# Substitutions in a nanobody against YitW

The starting design is a 119-residue nanobody modelled with all three CDRs against the N-6 adenine-specific DNA methylase YitW from Fructobacillus, possibly one domain of it. All structures and binding effects here come from computation rather than measurement.

Target: MANQKEMQKKITTSLSRVIDPELKIDIVNLGLINQVTVQGNRAIVDLTLTTLGCPLTKILENDIRNQLLSLSEIQEVEVVLTWEPAWNRGRLSPYARIALGL

Starting design: EVQLVESGGGLVQPGGSLRLSCAASGFDFDLSAMSWVRQAPGKGLEWVATILALNGGTDYVDSVKGRFTISRDNAKKSLYLQMNSLRAEDTAVYYCAKRDSYDPKYFSRGQGTLVTVSS

Co-folded model of the target and the binder:
């Protein structure tokens, strides 16, 4: 059986390579990922929208897809966009909070 | 199949504390944001708090900020809610919840655990 901790680490690492081009911080540290569901070889990424990232949604979706498809375990990626609950700074990692001067 | 089992509820005096637990199975807990929601007598469901899987970020409804702390233990597939400085208005059935992967307006939840705050 694949180790669930290993899959979580691979997904987190891959998504950490997706950088918000305005904020220059990755989307994991920004708290934009609500969840990832893995069903066989398909990953479903629940991406929250913020006023910070709204105009860049398609760029981020494409980056997410490309990063996850690089994993041998993943052959299909779906990105689902959500708005509730609204994004807030509590979602930021400690690193992202410092990087944004917050 | 998603299974969520809440525990830790009870009767407590105002100002008291309780810690709720939720045992989760049937999904990739390590990859899922988890939430607590509550339903006061005669009221609808109210979102209380969420904790993200990938970076541990948290979010709370304003009425519980500073009093409640959401946490998770991925090794145990468990979600917790530490409730301090409880007030009568915190009386509710508390549910552990996971957002549906395809339609985010829906959640899976357990049967709930009752918290009663009364003198």
């Amino acid at each position: 059986m694949a180790n669930q901790k290993e899959m979580q680490k691979k997904i987190t690492t891959s998504l950490s390579r997706v950088i918000d081009p305005e904020l220059k911080i990755d989307i994991v540290n920004l708290g934009l990922i609500n969840q990832v569901t893995v069903q066989g070889n398909r990953a479903i990424v629940d991406l929250t929208l913020t006023t910070l990232g709204c105009p860049l949604t398609k760029i981020l979706e494409n980056d997410i897809r490309n990063q996850l498809l690089s994993l041998s375990e993943i052959q299909e990626v779906e990105v689902v966009l959500t708005w509730e609950p609204a994004w807030n700074r509590g979602r930021l990692s400690p690193y992202a909070r410092i990087a944004l001067g917050l | 199949e998603v299974q969520l089992v809440e525990s830790g509820g009870g009767l407590v005096q105002p100002g008291g504390s309780l810690r709720l637990s939720c045992a989760a199975s049937g999904f990739d807990f390590d990859l899922s944001a988890m939430s607590w929601v509550r339903q006061a007598p005669g009221k609808g469901l109210e979102w209380v708090a969420t904790i993200l899987a990938l970076n541990g970020g948290t979010d709370y409804v304003d009425s519980v900020k500073g009093r409640f702390t959401i946490s998770r233990d991925n090794a145990k597939k468990s979600l917790y809610l530490q409730m301090n400085s409880l007030r009568a208005e915190d009386t509710a059935v508390y549910y552990c919840a996971k957002r549906d992967s395809y339609d985010p307006k829906y959640f899976s939840r357990g049967q709930g655990t009752l918290v009663t705050v009364s003198s």

Numbering is sequential along each chain, not by antibody convention. In CDR1, Asp30 and Leu31 rest against the target helix bearing Gln8. In CDR2, Leu52, Leu54 and Asn55 cover the region around target Val28, Gly31 and Arg91. CDR3 lies across the target's strands, where binder Arg99 forms a salt bridge with target Asp46.

## L52G

Binder Leu52 rests against target Gly31 and Arg91. As a result of L52G, predicted affinity decreases. The mutant cannot be placed reliably on the target, perhaps because glycine removes the side-chain packing and loosens CDR2. Leucine stays.

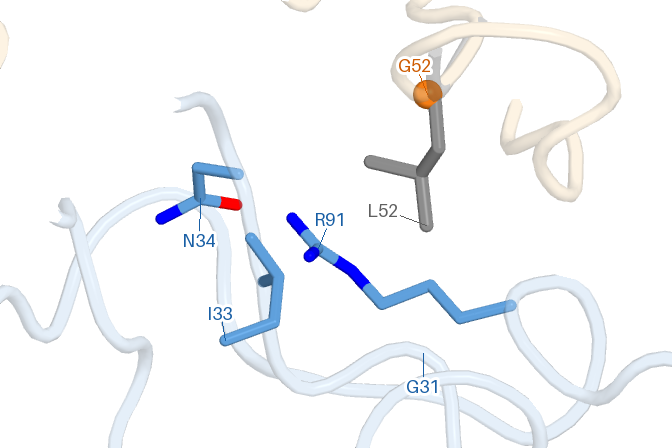
L52G laid onto the parent's pose, with the old side chain gray, the new residue orange, and target Gly31, Ile33, Asn34 and Arg91 blue. Here and below, any dashes link polar atoms that lie close in one sampled model; some don't hold up in repeat predictions, and the text doesn't count them.

## P104R

Pro104, in CDR3, touches target Thr82. According to the structural model, P104R leaves binding essentially unaffected. Arginine reaches target Val80, Leu81 and Thr82 and hydrogen-bonds to the Leu81 backbone, but the cost of ordering a flexible side chain may cancel the gain. Proline stays.

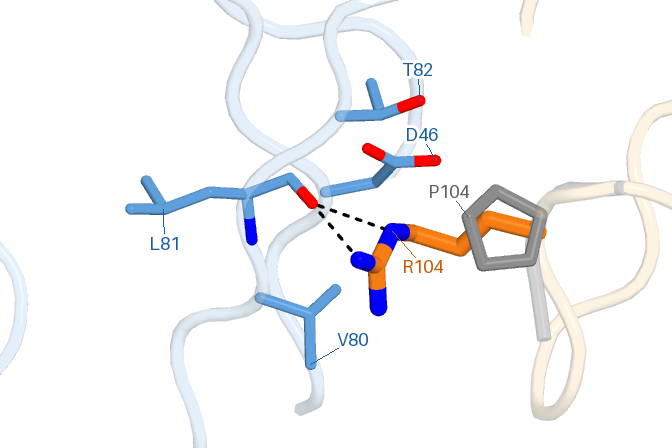
P104R with target Asp46, Val80, Leu81 and Thr82.

## S32A

Ser32, in CDR1, only grazes target Asn34 and Gln35. Following S32A, predicted affinity holds at about the parent's level. Alanine makes the same glancing contacts, suggesting that the hydroxyl contributes little. The substitution is not carried forward.

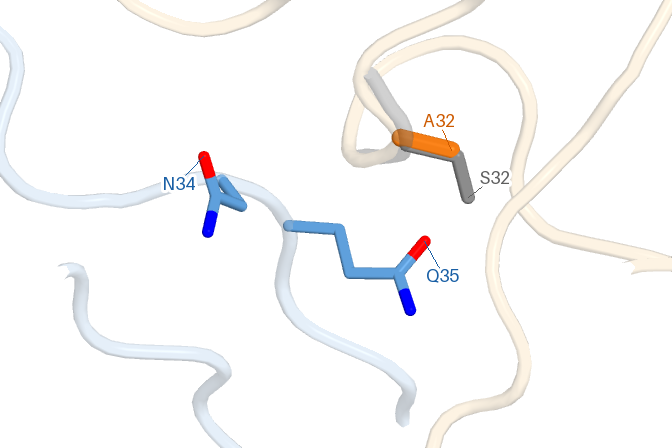
S32A with target Asn34 and Gln35.

## L52H

Histidine replaces binder Leu52, which lies against target Gly31 and Arg91. From what the model says, L52H likely diminishes binding. No dependable binding arrangement emerges; a flat, polar ring may fit poorly where an aliphatic chain sat. The parent is retained.

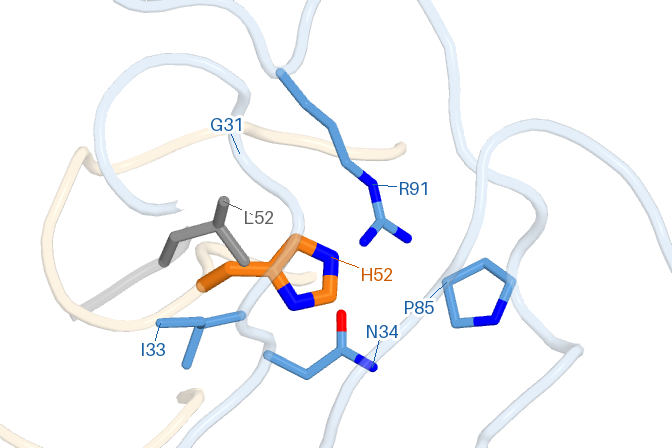
L52H with target Gly31, Asn34, Pro85 and Arg91.

## S32H and L52A

This mutant enlarges binder Ser32, beside target Asn34 and Gln35, and shortens binder Leu52, which meets target Gly31 and Arg91. As a result of the pair, computed affinity decreases. The mutant's placement is uncertain. Crowding at 32, lost packing at 52, or both could be responsible, and neither substitution is kept.

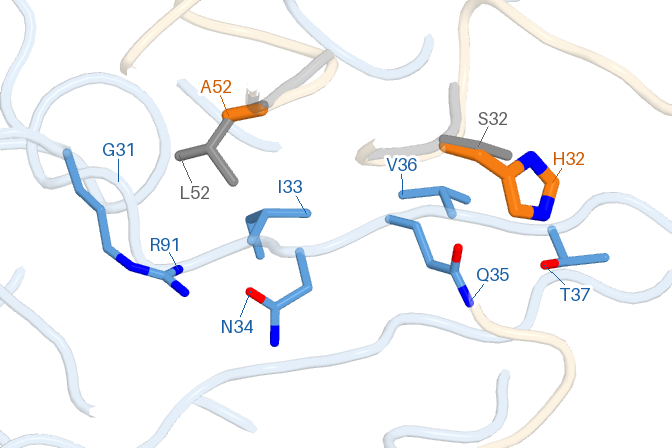
S32H and L52A laid onto the parent's pose, with target Gly31, Asn34, Gln35 and Arg91.

## D30F

Asp30, in CDR1, lies against target Gln8. According to the structural model, D30F greatly increases binding to the target.

Phenylalanine keeps the same partner, while binder Asp28 now touches target Gln4 and Gln8 and hydrogen-bonds to Gln8. Binder Ala33 loses its backbone bond and packing with target Asn34, and binder Tyr102 its packing with target Gln39. The broad, uncharged ring may cover the glutamine better and settle CDR1 against the helix. This mutant becomes the parent.

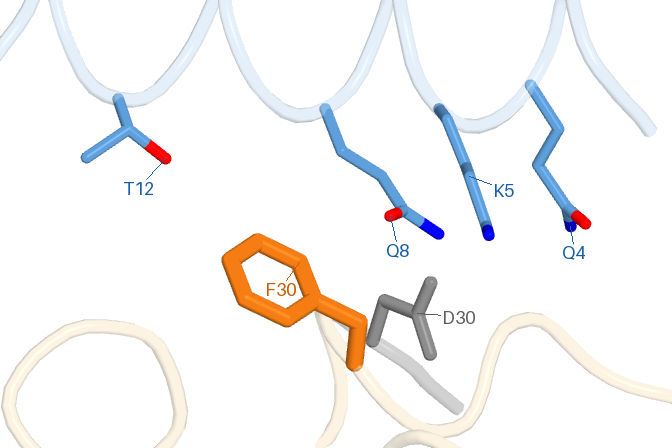
D30F with target Gln4, Lys5, Gln8 and Thr12.

## L31Y and N55Y

Binder Leu31 sits among target Gln8, Ile11 and Val36, pairing backbones with Val36. Binder Asn55 hydrogen-bonds to the backbone of target Val28 and Arg91. Following L31Y and N55Y, predicted affinity falls far below the parent's. The model finds no convincing complex. Either tyrosine may be too bulky for its site, but their effects cannot be separated. Both are dropped.

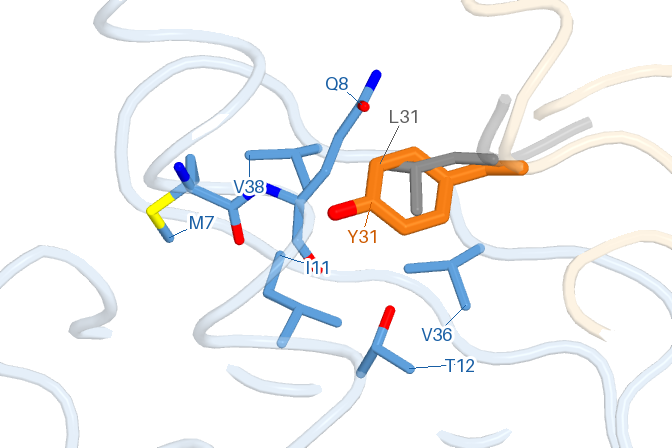
L31Y with target Gln8, Ile11 and Val36.

## F30D and S101G

Binder Phe30 covers target Gln8, while Ser101 in CDR3 touches and hydrogen-bonds to target Thr37. From what the model says, F30D with S101G likely diminishes binding sharply.

Asp30 still meets target Gln8, but binder Asp28 lets go of it, and Gly101 merely brushes target Gln35. Binder Ala53 loses a backbone bond to target Asn34, although binder Lys77 gains a hydrogen bond to target Gln4. Undoing D30F probably explains part of the drop. The parent stands.

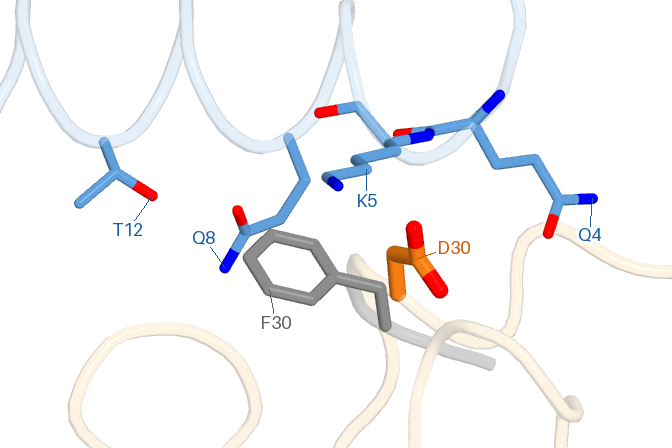
F30D with target Gln4, Lys5, Gln8 and Thr12.

## L52I and L54F

In the parent's CDR2, Leu52 contacts target Gly31, Asn34 and Arg91, and Leu54 contacts target Val28 and Ile33. As a result of L52I and L54F, predicted affinity increases.

Ile52 keeps leucine's partners, while Phe54 reaches a largely hydrophobic patch of target Ile11, Thr12, Leu15, Ile33 and Val36. Binder Asn55 adds a bond to the target Asn29 backbone; binder Leu31 and Ala53 lose packing with target Val36 and Gln35, respectively. Burial of the ring is a plausible cause, though neither substitution is tested alone. Both enter the parent.

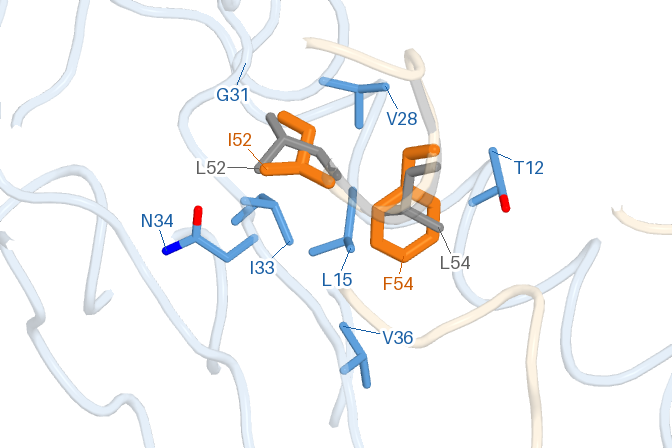
L52I and L54F with target Thr12, Leu15, Gly31, Ile33 and Val36.

## S101G

Binder Ser101 hydrogen-bonds to target Thr37 and touches both it and Ile44. According to the structural model, S101G decreases binding. Glycine only skims target Gln35, and binder Tyr102 loses its packing with target Glu78. The serine probably helps hold CDR3 on the strands, and it stays.

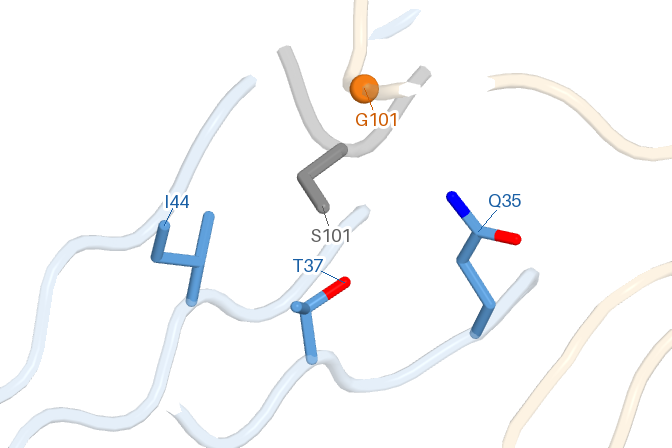
S101G with target Gln35, Thr37 and Ile44.

## N55R

Binder Asn55 hydrogen-bonds to the backbone of target Val28, Asn29 and Arg91. Following N55R, modelled affinity decreases steeply relative to the parent.

Arginine finds no lasting partner, and binder Ile52 loses target Arg91. New packing by binder Leu31, Phe54 and Tyr102 does not compensate. A short amide seems to match this backbone geometry in a way a long, charged chain cannot. Asparagine stays.

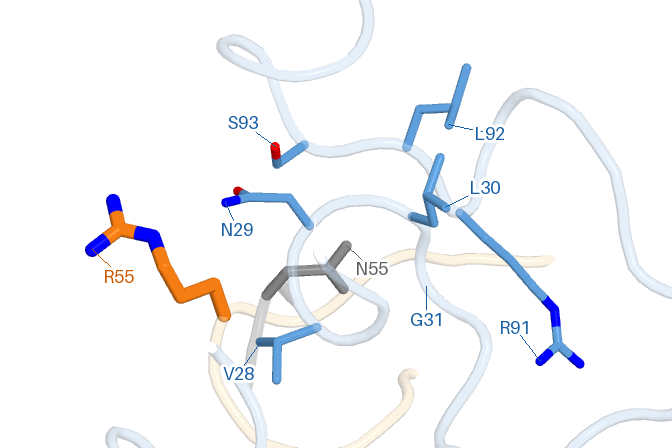
N55R with target Val28, Asn29, Arg91 and Ser93.

## I52N

Binder Ile52 nestles against target Gly31, Asn34 and Arg91. From what the model says, I52N likely causes a large loss of binding.

Asparagine trades that packing for a hydrogen bond to the target Ile33 backbone. CDR1 gains some contacts, but its Asp28 loses the bonds to target Gln4 and Gln8. The new polar contact probably cannot repay the lost nonpolar burial. Isoleucine stays.

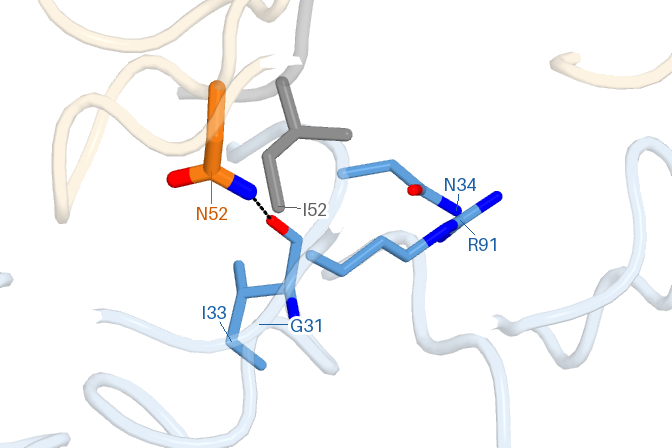
I52N with target Gly31, Ile33, Asn34 and Arg91.

## F107Y

Phe107, in CDR3, has no persistent contact with the target. After F107Y, predicted affinity holds. Tyrosine also stays clear of the interface, so its hydroxyl presumably has nothing there to engage. The parent is unchanged.

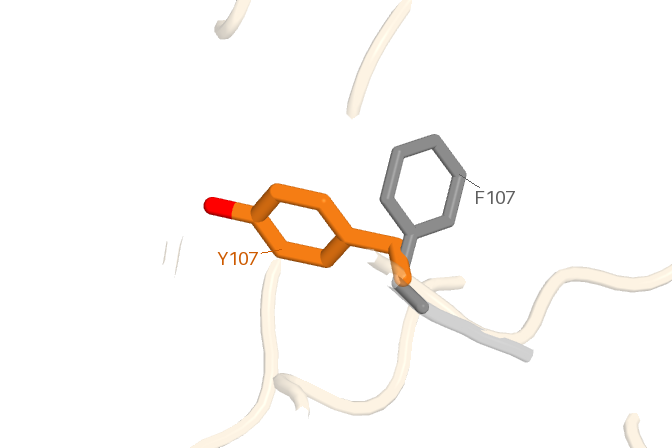
F107Y, with no target residue close enough to draw.

## D28L and S101G

Asp28, in CDR1, hydrogen-bonds to target Gln4 and Gln8, and binder Ser101 to target Thr37. According to the structural model, D28L with S101G greatly decreases binding.

Leu28 retains only packing with target Gln4, and Gly101 bonds through its backbone to target Gln35. Among other shifts, binder Leu31 loses target Gln8, and binder Arg99 its bond to target Thr82. The drop exceeds that of S101G alone, suggesting that the aspartate's hydrogen bonds matter too. Neither substitution is kept.

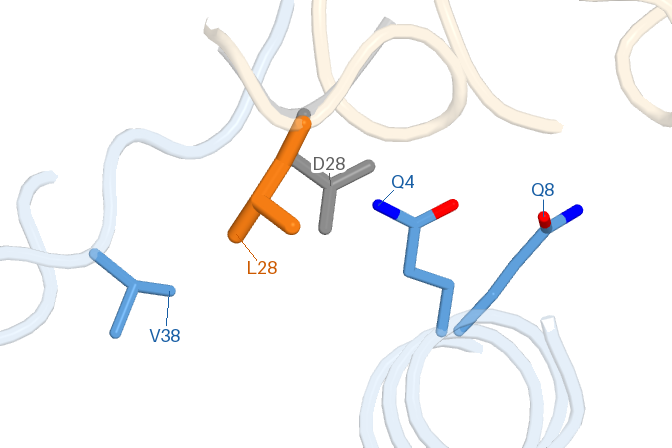
D28L with target Gln4, Gln8 and Val38.

## F30D and F54L

Binder Phe30, on target Gln8, and binder Phe54, in the hydrophobic patch, revert to their starting identities. Following these reversions, predicted affinity decreases relative to the parent.

Asp30 still touches target Gln8, Leu54 retreats to target Val28 and Ile33, and binder Asp28 loses its bond to target Gln4. Reduced coverage of the helix is a likely cause, though each ring's share is unresolved. Both phenylalanines stay.

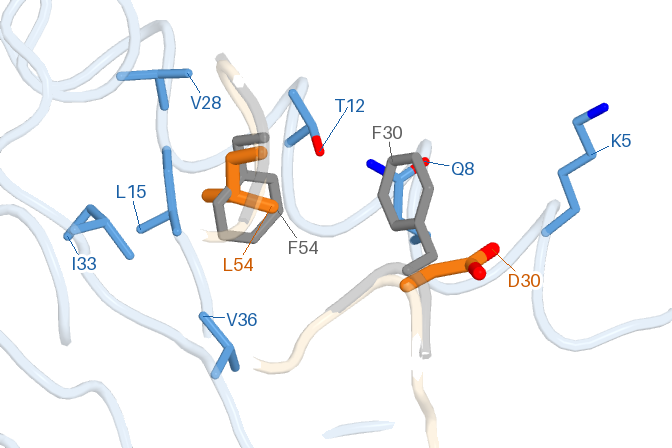
F30D and F54L with target Gln8, Leu15, Val28 and Ile33.

## D59L

Asp59, in CDR2, touches target Pro85 and hydrogen-bonds to target Asn88. From what the model says, D59L likely enhances binding.

Leucine gives up the hydrogen bond and lies against target Pro85 and Arg91. The proline ring and arginine's aliphatic stem may suit a nonpolar neighbour, which also avoids the cost of stripping water from a carboxylate. This mutant becomes the parent.

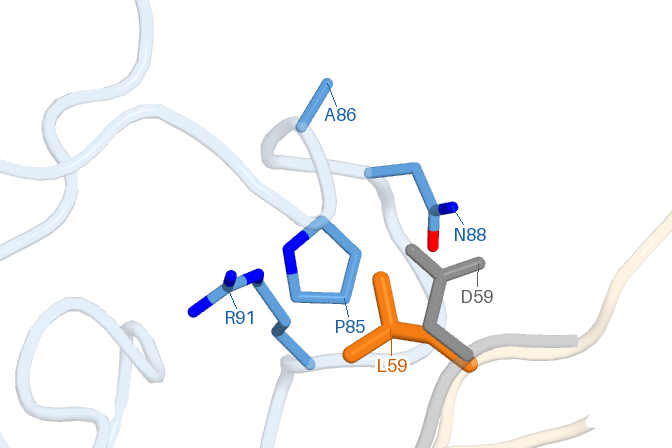
D59L with target Pro85, Ala86, Asn88 and Arg91.

## I52H

Binder Ile52 still sits against target Gly31, Asn34 and Arg91. As a result of I52H, computed affinity decreases sharply. The model cannot settle on a bound position, as with L52H, again suggesting that a polar ring fits this site poorly. Isoleucine stays.

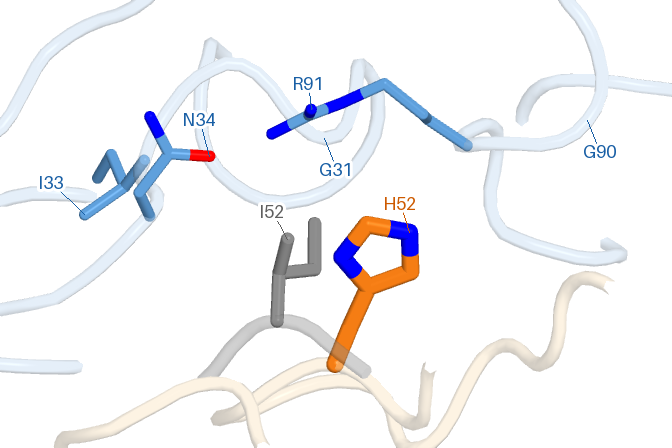
I52H with target Gly31, Asn34, Gly90 and Arg91.

## S32T

Binder Ser32 lightly brushes target Asn34 and Gln35. According to the structural model, S32T decreases binding. Threonine grazes only target Gln35, and binder Arg99 loses its packing with target Asn34. Since alanine is tolerated in the starting design, threonine's branch may crowd its neighbours, though these faint contacts explain little. Serine stays.

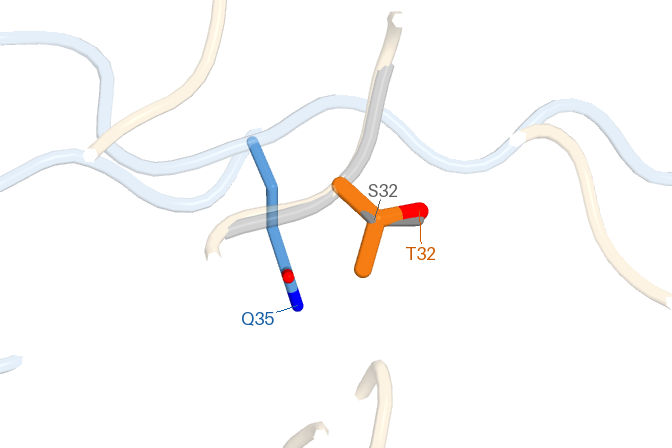
S32T with target Gln35.

## The final design and what YitW wants

The best design carries D30F, L52I, L54F and D59L. It is predicted to bind far better than the start, and its interface is modelled with confidence.

Final design: EVQLVESGGGLVQPGGSLRLSCAASGFDFFLSAMSWVRQAPGKGLEWVATIIAFNGGTLYVDSVKGRFTISRDNAKKSLYLQMNSLRAEDTAVYYCAKRDSYDPKYFSRGQGTLVTVSS

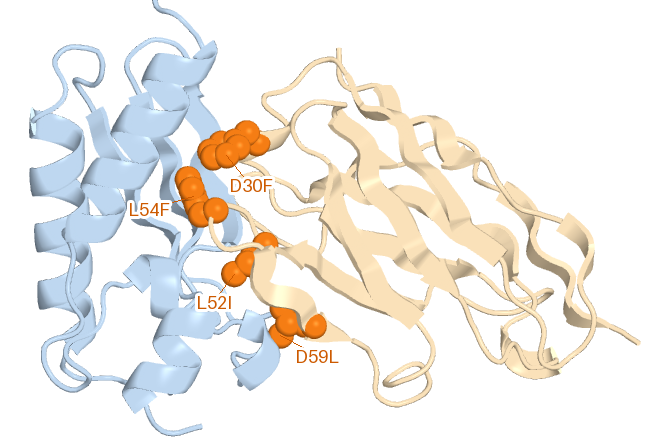
The final complex, with the target pale blue, the binder pale orange, and side chains that differ from the start as orange spheres.

The predictions favor nonpolar side chains at the key packing sites of CDR2. Binder position 52 suits isoleucine or leucine against target Gly31, Asn34 and Arg91. Phenylalanine at 54, introduced together with Ile52, reaches the patch around target Ile11 and Leu15, and leucine at 59 covers target Pro85 and Arg91. In CDR1, phenylalanine at 30 is strongly preferred to aspartate beside target Gln8.

Around these, the predictions favor short polar groups with well-placed partners: binder Asp28 for the target's helical glutamines, binder Asn55 for target backbone, and binder Ser101 for target Thr37. The salt bridge from binder Arg99 to target Asp46 remains in the final complex, though its contribution is untested.

The models argue against glycine or polar residues at binder position 52, arginine at 55, glycine at 101 and threonine at 32, and against tyrosines at 31 and 55 together. The substitutions tried at 104 and 107 bring no predicted benefit, even where they add contacts.